Researcher: The site on the addiction module toxin RelE from Bacillales mixes acidic, basic and oily side chains across strands, helices and loops. How can a nanobody cover the oily parts while giving the charges suitable partners?

The target sequence is MEKKFEVVFIEEAKKEYRKLDGSVKKLVNVALAKLEVRADELGEDLTSKHGINLIGCRKIKFRNAGIRIVYRIVGNKTEIAEIITIGKREDNEVYKIAAKRLNIPESQ

The starting nanobody is QVQLQESGGGLVQAGGSLRLSCAASGITLSDFISAWYRQTPGKQRERIAIITTRGNTNYVDSVKGRFTISRDDAKNTMYLQMNSLIPEDTAVYYCNLDRVTPDSLPDFWGRGTQVTVSS

Computed backbone of the complex, before any changes:
């Protein structure tokens, strides 16, 4: 199976990953493996969501566990899936946290 | 025993250039996500550049276009080429090796090298 993307965490997301309980961590690990293959197709595109400009960001949602992962595709070859947030959060909170971590001014 | 040794820091005039090196022993750099961090007093360390195991690179906006990370696998050494330096680049620079899988095992860190950019 061809892996087109490399998954990289920002420090805040790495800390969040380490806090996950084992069953949730297993679900997240499956999603991370899928990102290595299909990061550009997986998840919901957030580029103009709700007035916050999260260009290049995408979200994966685990409804049963209430977990969201926000990531973006970056790098000189556009083959890095950079994990921005992981955890139990409402959609609006997730967008604000991701924008803050990426130093994006909040929408007016 | 893993050791990371930074070199190439020093004092430089604004607009100038420096090349930092991080030589590794006891470990193979290309097995890791390699990074440069910097830290000013009273602030948290900031990751400014990465190079992945496949050679894919990424930078924070404040250094993009001015700094270039690279790796020489034959010398087991990574570099940070720093051009168009400004006083805000003044910091201690650290090399870092991070594992591909985000487990609980610690990263590897260098001791740091001081870079001072005078106006």
């Amino acid at each position: 199976m061809e892996k087109k993307f490399e998954v990289v965490f920002i420090e805040e997301a790495k800390k969040e990953y380490r806090k996950l309980d084992g069953s949730v961590k297993k679900l997240v690990n499956v999603a991370l493996a899928k990102l290595e293959v299909r990061a550009d197709e997986l998840g919901e595109d957030l580029t103009s969501k709700h007035g916050i400009n999260l260009i290049g960001c995408r979200k994966i949602k685990f409804r049963n566990a209430g977990i969201r992962i926000v990531y973006r595709i970056v790098g000189n070859k556009t083959e890095i899936a950079e994990i921005i947030t992981i955890g139990k959060r409402e959609d609006n909170e997730v967008y604000k946290i991701a924008a803050k971590r990426l130093n994006i001014p909040e929408s007016q | 025993q893993v050791q990371l040794q930074e070199s190439g820091g020093g004092l430089v005039q604004a607009g100038g250039s420096l090349r930092l090196s991080c030589a590794a022993s006891g470990i193979t750099l290309s097995d890791f996500i390699s990074a440069w961090y910097r830290q000013t007093p009273g602030k948290q360390r900031e990751r400014i550049a990465i190079i992945t195991t496949r050679g894919n690179t990424n930078y924070v906006d404040s250094v993009k276009g001015r700094f270039t990370i690279s790796r020489d696998d034959a010398k087991n050494t990574m570099y940070l080429q720093m051009n168009s330096l400004i006083p805000e680049d003044t910091a201690v620079y650290y090399c870092n090796l991070d594992r591909v899988t985000p487990d609980s095992l610690p990263d590897f860190w260098g001791r740091g090298t001081q870079v001072t950019v005078s106006s």

Modeller: Every structure and binding outcome here is computed, and none is measured. Numbering runs sequentially along each chain, without an antibody scheme. Each round modifies the reference, the best design so far.

Researcher: What happens with serine in place of Ile50 in CDR2 and valine in place of Pro102 in CDR3?

Modeller: The pair is predicted to weaken binding greatly. Ile50 rests against target Val8, and Pro102 against target Phe9 and Tyr17. Lost nonpolar contact may contribute, but the variant has no reliable placement.

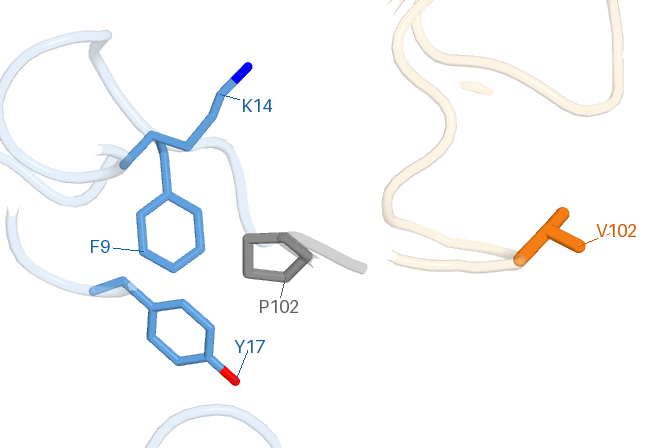
Valine in place of Pro102, overlaid on the earlier pose near Phe9, Lys14 and Tyr17, with the old side chain gray, the new orange and target residues blue. Dashes in these pictures mark polar contacts in a single prediction; the text counts only contacts that most of the models share.

Researcher: And glycine in place of Arg54 in CDR2, with isoleucine in place of Asp98 in CDR3?

Modeller: That scores far below the reference, with no dependable pose. Arg54 hydrogen-bonds to the backbone of target Lys3, and Asp98 forms a salt bridge with target Lys14. Neither replacement side chain can do that.

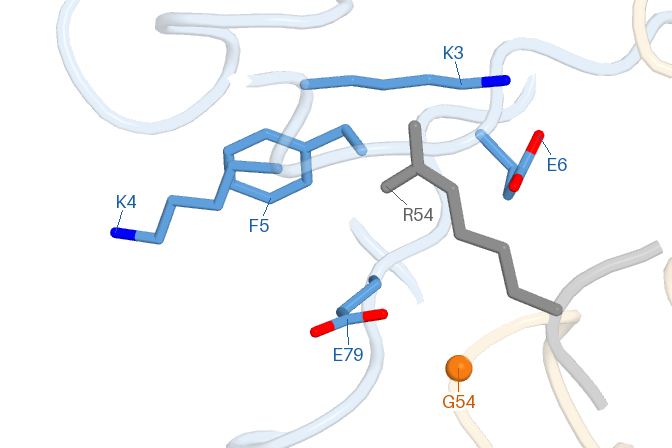
Glycine in place of Arg54, near target Lys3 and Glu6.

Researcher: What about isoleucine in place of Thr57 in CDR2 and leucine in place of Pro102?

Modeller: The calculation strongly disfavors them and cannot place the binder reliably. Thr57 holds target Asn76 through backbone hydrogen bonds, which isoleucine could in principle keep, so the cause is unclear.

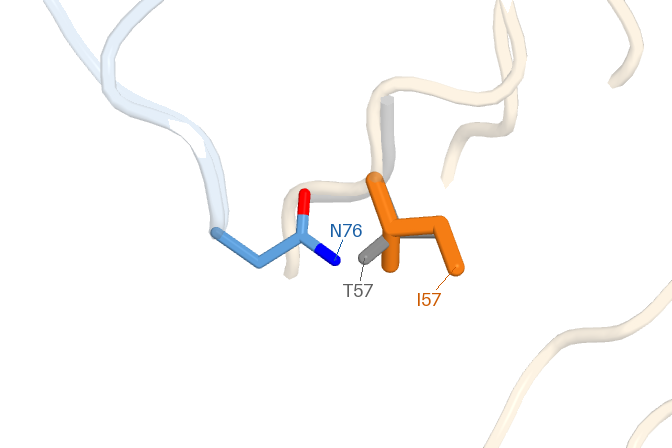
Isoleucine in place of Thr57, near target Asn76.

Researcher: Isoleucine in place of Pro102, alone?

Modeller: It is expected to hurt, and the pose becomes uncertain. Isoleucine is nonpolar too, so proline's fit against target Phe9 and Tyr17 may depend on shape or backbone geometry.

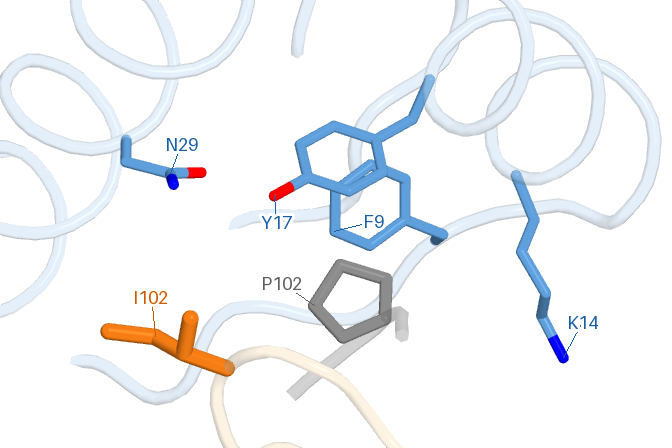
Isoleucine in place of Pro102, overlaid on the earlier pose near target Phe9 and Tyr17.

Researcher: In CDR2, aspartate in place of Gly55 and threonine in place of Asn56?

Modeller: This is expected to be a weaker binder. Asp55 only grazes the target, while Thr56 keeps the contact with target Ile80, reaches Gly75 and Lys77, and hydrogen-bonds to Glu79. Elsewhere, binder Arg54 loses packing against target Glu6, and binder Asp103 its backbone bond to target Arg18, perhaps outweighing the gains.

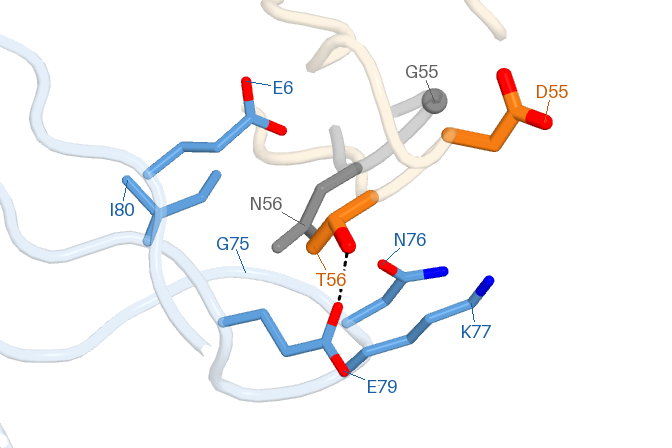
Threonine in place of Asn56 and aspartate in place of Gly55, near target Lys77, Glu79 and Ile80.

Researcher: Asparagine in place of Thr52, also in CDR2?

Modeller: Binding is predicted to weaken sharply, and no trustworthy pose remains. Thr52 hydrogen-bonds to target Glu6 while touching Ile80. Its hydroxyl and methyl probably suit that mixed spot better than a longer amide.

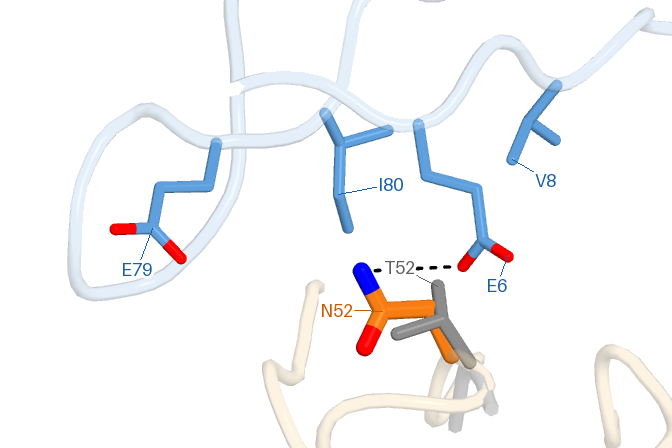
Asparagine in place of Thr52, near target Glu6 and Ile80.

Researcher: Phenylalanine in place of Pro102?

Modeller: It scores below the reference. The ring reaches target Val7, Leu32 and Glu36, and its backbone bonds to Tyr17. However, proline's packing against target Phe9 and Tyr17 goes, as does the backbone bond from binder Asp103, apparently a poor trade.

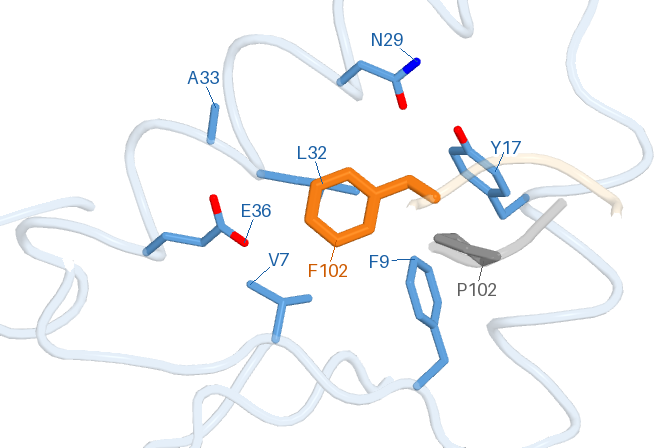
Phenylalanine in place of Pro102, near target Val7, Tyr17, Leu32 and Glu36.

Researcher: Asparagine in place of Thr53 in CDR2?

Modeller: The calculation disfavors it. Threonine hydrogen-bonds to target Glu6, which asparagine merely brushes. A new bond from binder Thr57 to target Asn76 seems not to compensate.

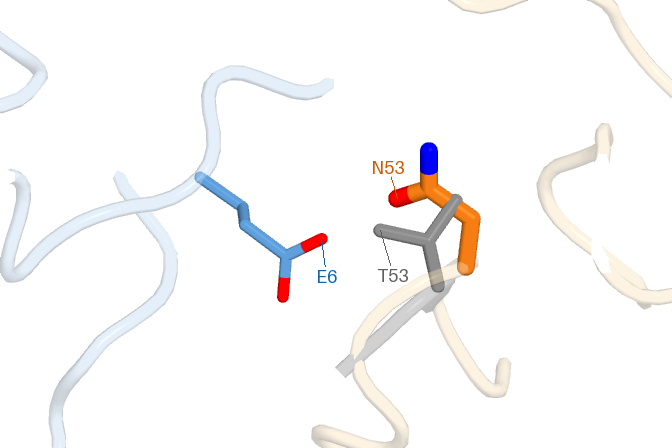
Asparagine in place of Thr53, near target Glu6.

Researcher: Take asparagine in place of Arg54, aspartate in place of Asn56, leucine in place of Pro102 and tyrosine in place of Leu105.

Modeller: That is expected to be a much weaker binder, and its position is unresolved. Aspartate near target Glu6 and Glu79 could be repelled, but these substitutions in CDR2 and CDR3 cannot be separated.

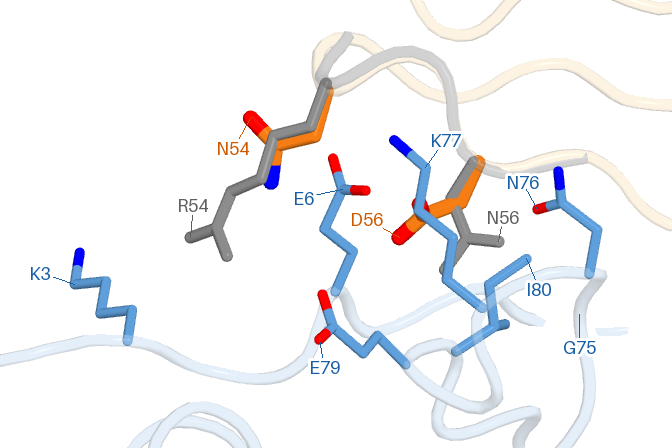
Aspartate in place of Asn56 and asparagine in place of Arg54, overlaid on the earlier pose near target Lys3, Glu6 and Glu79.

Researcher: Leucine in place of Asn58 in CDR2?

Modeller: It is predicted to strengthen binding and becomes the reference. Asparagine lies against target Val74 and Gly75; leucine keeps only Val74, but plausibly suits that oily strand residue better. Binder Arg54 also gains a salt bridge to target Glu79.

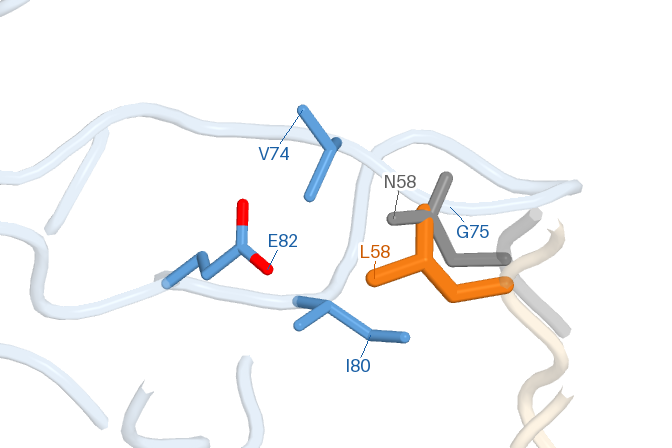
Leucine in place of Asn58, near target Val74 and Gly75.

Researcher: In CDR3, glutamine in place of Leu105 and glutamate in place of Asp107?

Modeller: The pair scores above the reference, and both carry forward. The contacts do not explain why. Position 105 has no stable partner either way, Glu107 gives up aspartate's salt bridge to target Lys14, and binder Arg54 loses its bridge to target Glu79.

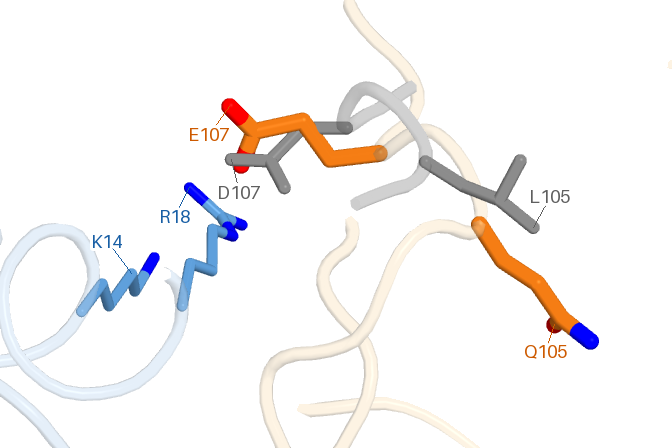
Glutamate in place of Asp107 and glutamine in place of Leu105, near target Lys14 and Arg18.

Researcher: Threonine in place of Ile33 in CDR1, with aspartate in place of Glu107?

Modeller: Together they are expected to hurt. Isoleucine skims target Val7 and Val8, threonine only Val8. Asp107 recovers the bridge to target Lys14, so that bridge is no guarantee of improvement.

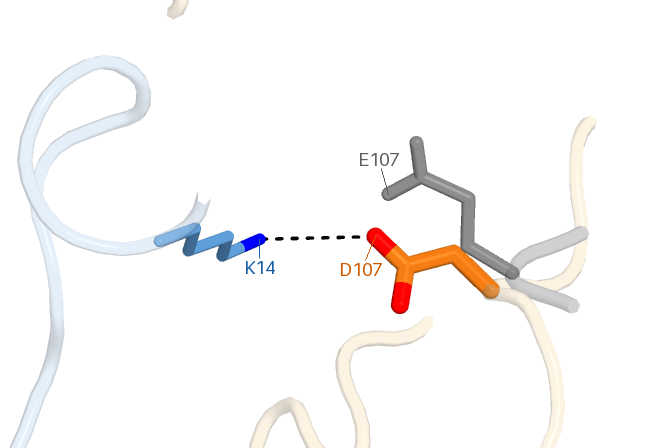
Aspartate in place of Glu107, near target Lys14.

Researcher: Consider valine in place of Thr52, phenylalanine in place of Arg54, isoleucine in place of Leu58 and lysine in place of Glu107.

Modeller: The set is predicted to weaken binding. Val52 and Phe54 pack against the target but lose side-chain hydrogen bonds to its Glu6 and Lys3, and Lys107 puts positive charge near target Arg18. Those costs may exceed the added contact of Ile58 with target Ile80.

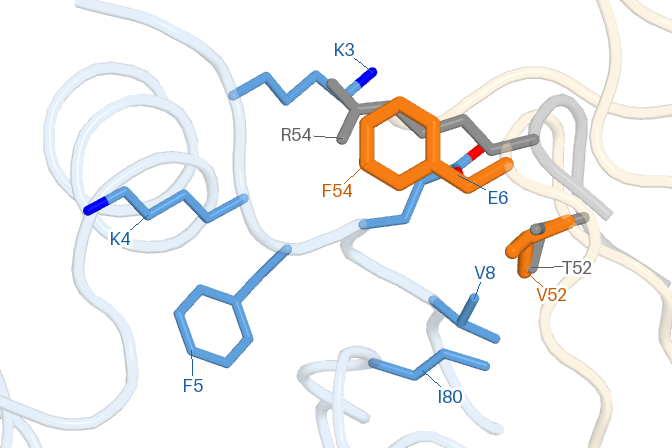
Phenylalanine in place of Arg54 and valine in place of Thr52, near target Lys3, Phe5, Glu6 and Ile80.

Researcher: What of proline in place of Thr53, arginine in place of Ser104, leucine in place of Gln105 and aspartate in place of Glu107?

Modeller: The calculation favors this set, making it the reference. Pro53 gives up hydrogen bonds to target Glu6, while Arg104 and Leu105 lightly touch target Arg18. Asp107 bridges to target Lys14 again, and binder Asp103 regains its backbone bond to target Arg18. A better hold on that helix may help, though no single substitution earns the credit.

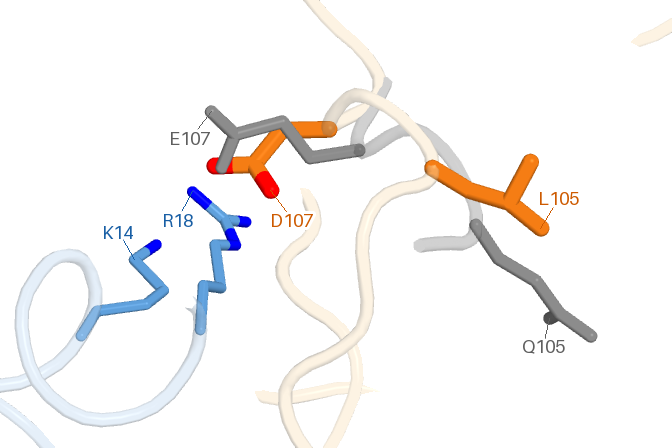
Aspartate in place of Glu107 and leucine in place of Gln105, near target Lys14 and Arg18.

Researcher: Now leucine in place of Ile33, lysine in place of Arg54, tryptophan in place of Asp98 and glycine in place of Pro102?

Modeller: That scores about level with the reference, which stays. Lys54 keeps arginine's hydrogen bonds, and Leu33 settles against target Val8. Trp98 trades a salt bridge for packing against target Val8, Phe9 and Lys14. Gly102 bonds to target Asn29 as binder Val100 takes over target Phe9 and Tyr17. Gains and losses seem to cancel.

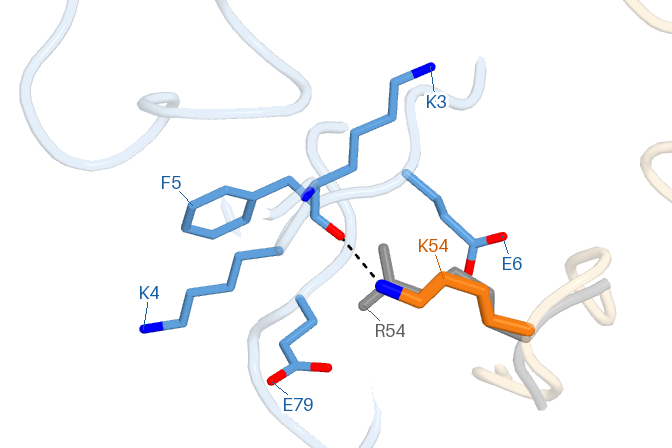
Lysine in place of Arg54, near target Lys3, Lys4 and Glu6.

Researcher: Arginine in place of Asn56, glutamate in place of Leu58, aspartate in place of Pro102 and leucine in place of Arg104?

Modeller: These are expected to hurt badly, leaving no credible pose. Charges replace residues touching target Ile80, Val74 and Phe9, and burying charge against such surfaces is probably costly.

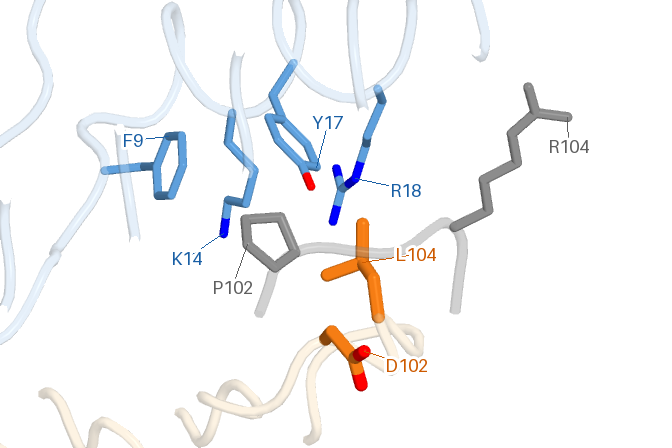
Aspartate in place of Pro102 and leucine in place of Arg104, overlaid on the earlier pose near target Phe9, Tyr17 and Arg18.

Researcher: Aspartate in place of Arg54, alanine in place of Pro102, isoleucine in place of Arg104 and glutamate in place of Asp107?

Modeller: The variant scores far lower and lacks a reliable placement. Asp54 would bring acid near target Glu6, and Ala102 offers less surface to target Phe9 and Tyr17, but the cause remains uncertain.

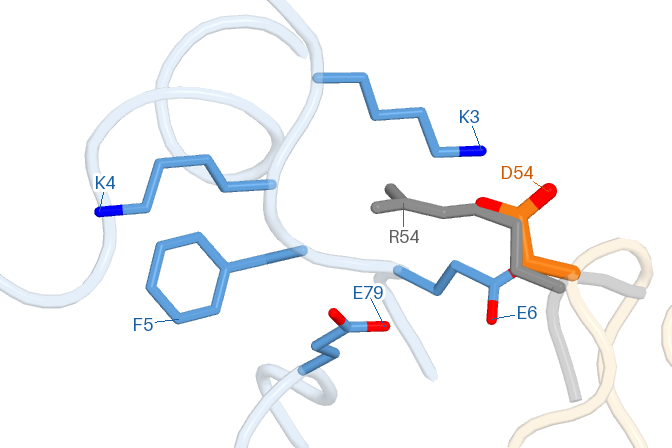
Aspartate in place of Arg54, near target Glu6 and Glu79.

Researcher: Glutamine in place of Arg54 and leucine in place of Thr57?

Modeller: A weaker binder is expected. Gln54 keeps target Glu6 but loses Lys3 and Lys4. Leu57 keeps the backbone bonds to target Asn76 but swaps a side-chain bond for packing. Either loss could matter.

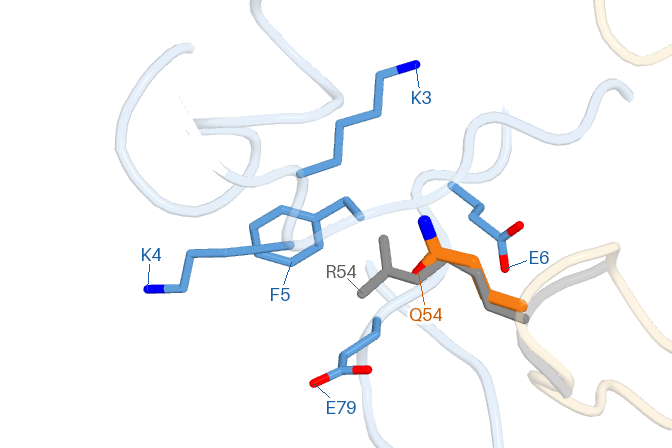
Glutamine in place of Arg54, near target Lys3, Lys4 and Glu6.

Researcher: Threonine in place of Ile33 and phenylalanine in place of Thr101 in CDR3?

Modeller: This is predicted to strengthen binding, and both are kept. Thr33 only skims target Val8. Thr101 has no steady partner, whereas Phe101 nestles against target Phe9, Asn29 and Leu32. Binder Val100 takes over target Phe9 and Tyr17 from Pro102. Covering this largely nonpolar patch probably helps, though the ring's effect is not isolated.

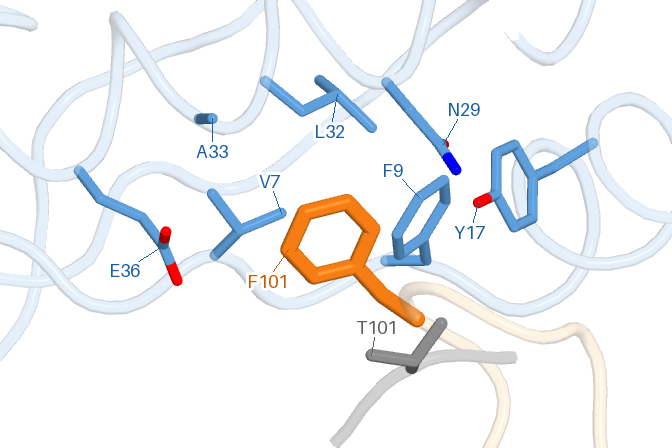
Phenylalanine in place of Thr101, near target Phe9, Asn29 and Leu32.

Researcher: Which design is best overall?

Modeller: That one, with Thr33, Pro53, Leu58, Phe101 and Arg104 differing from the start. It scores far above the starting nanobody, and its predicted interface is confident.

Its sequence is QVQLQESGGGLVQAGGSLRLSCAASGITLSDFTSAWYRQTPGKQRERIAIITPRGNTLYVDSVKGRFTISRDDAKNTMYLQMNSLIPEDTAVYYCNLDRVFPDRLPDFWGRGTQVTVSS

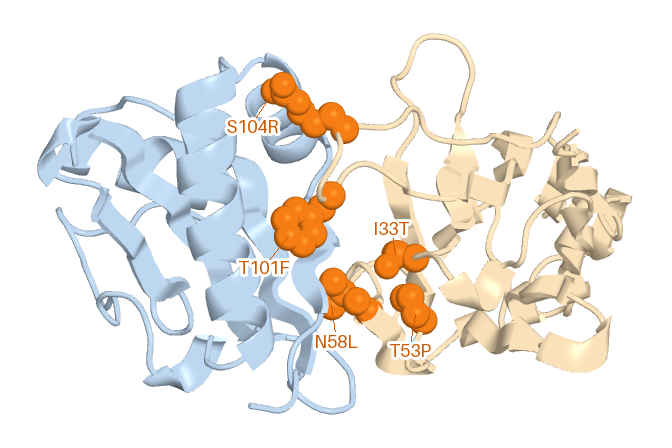
The final complex, with the target pale blue, the binder pale orange and side chains differing from the start as orange spheres.

Researcher: What does this target want from a binder?

Modeller: In CDR2, the predictions favor a small hydroxyl at 52 for target Glu6, a long basic side chain at 54 for the Lys3 backbone, and nonpolar Ile50 and Leu58 for target Val8 and Val74. Binder Asn56 and Thr57 bond to target Glu6 and Asn76. Framework Tyr37 and Arg47, never varied, pair with target Glu11 and Glu82.

In CDR3, they favor nonpolar Val100 and aromatic Phe101 over target Phe9, Tyr17 and Leu32. Binder Arg104 bonds to the target backbone around Arg18, and acids at 98 and 107 meet target Lys14, though neither bridge appears essential.

They disfavor asparagine at 52 or 53, isoleucine or phenylalanine in place of Pro102 and, less certainly because those substitutions come in groups, charges against oily patches or acids near target Glu6.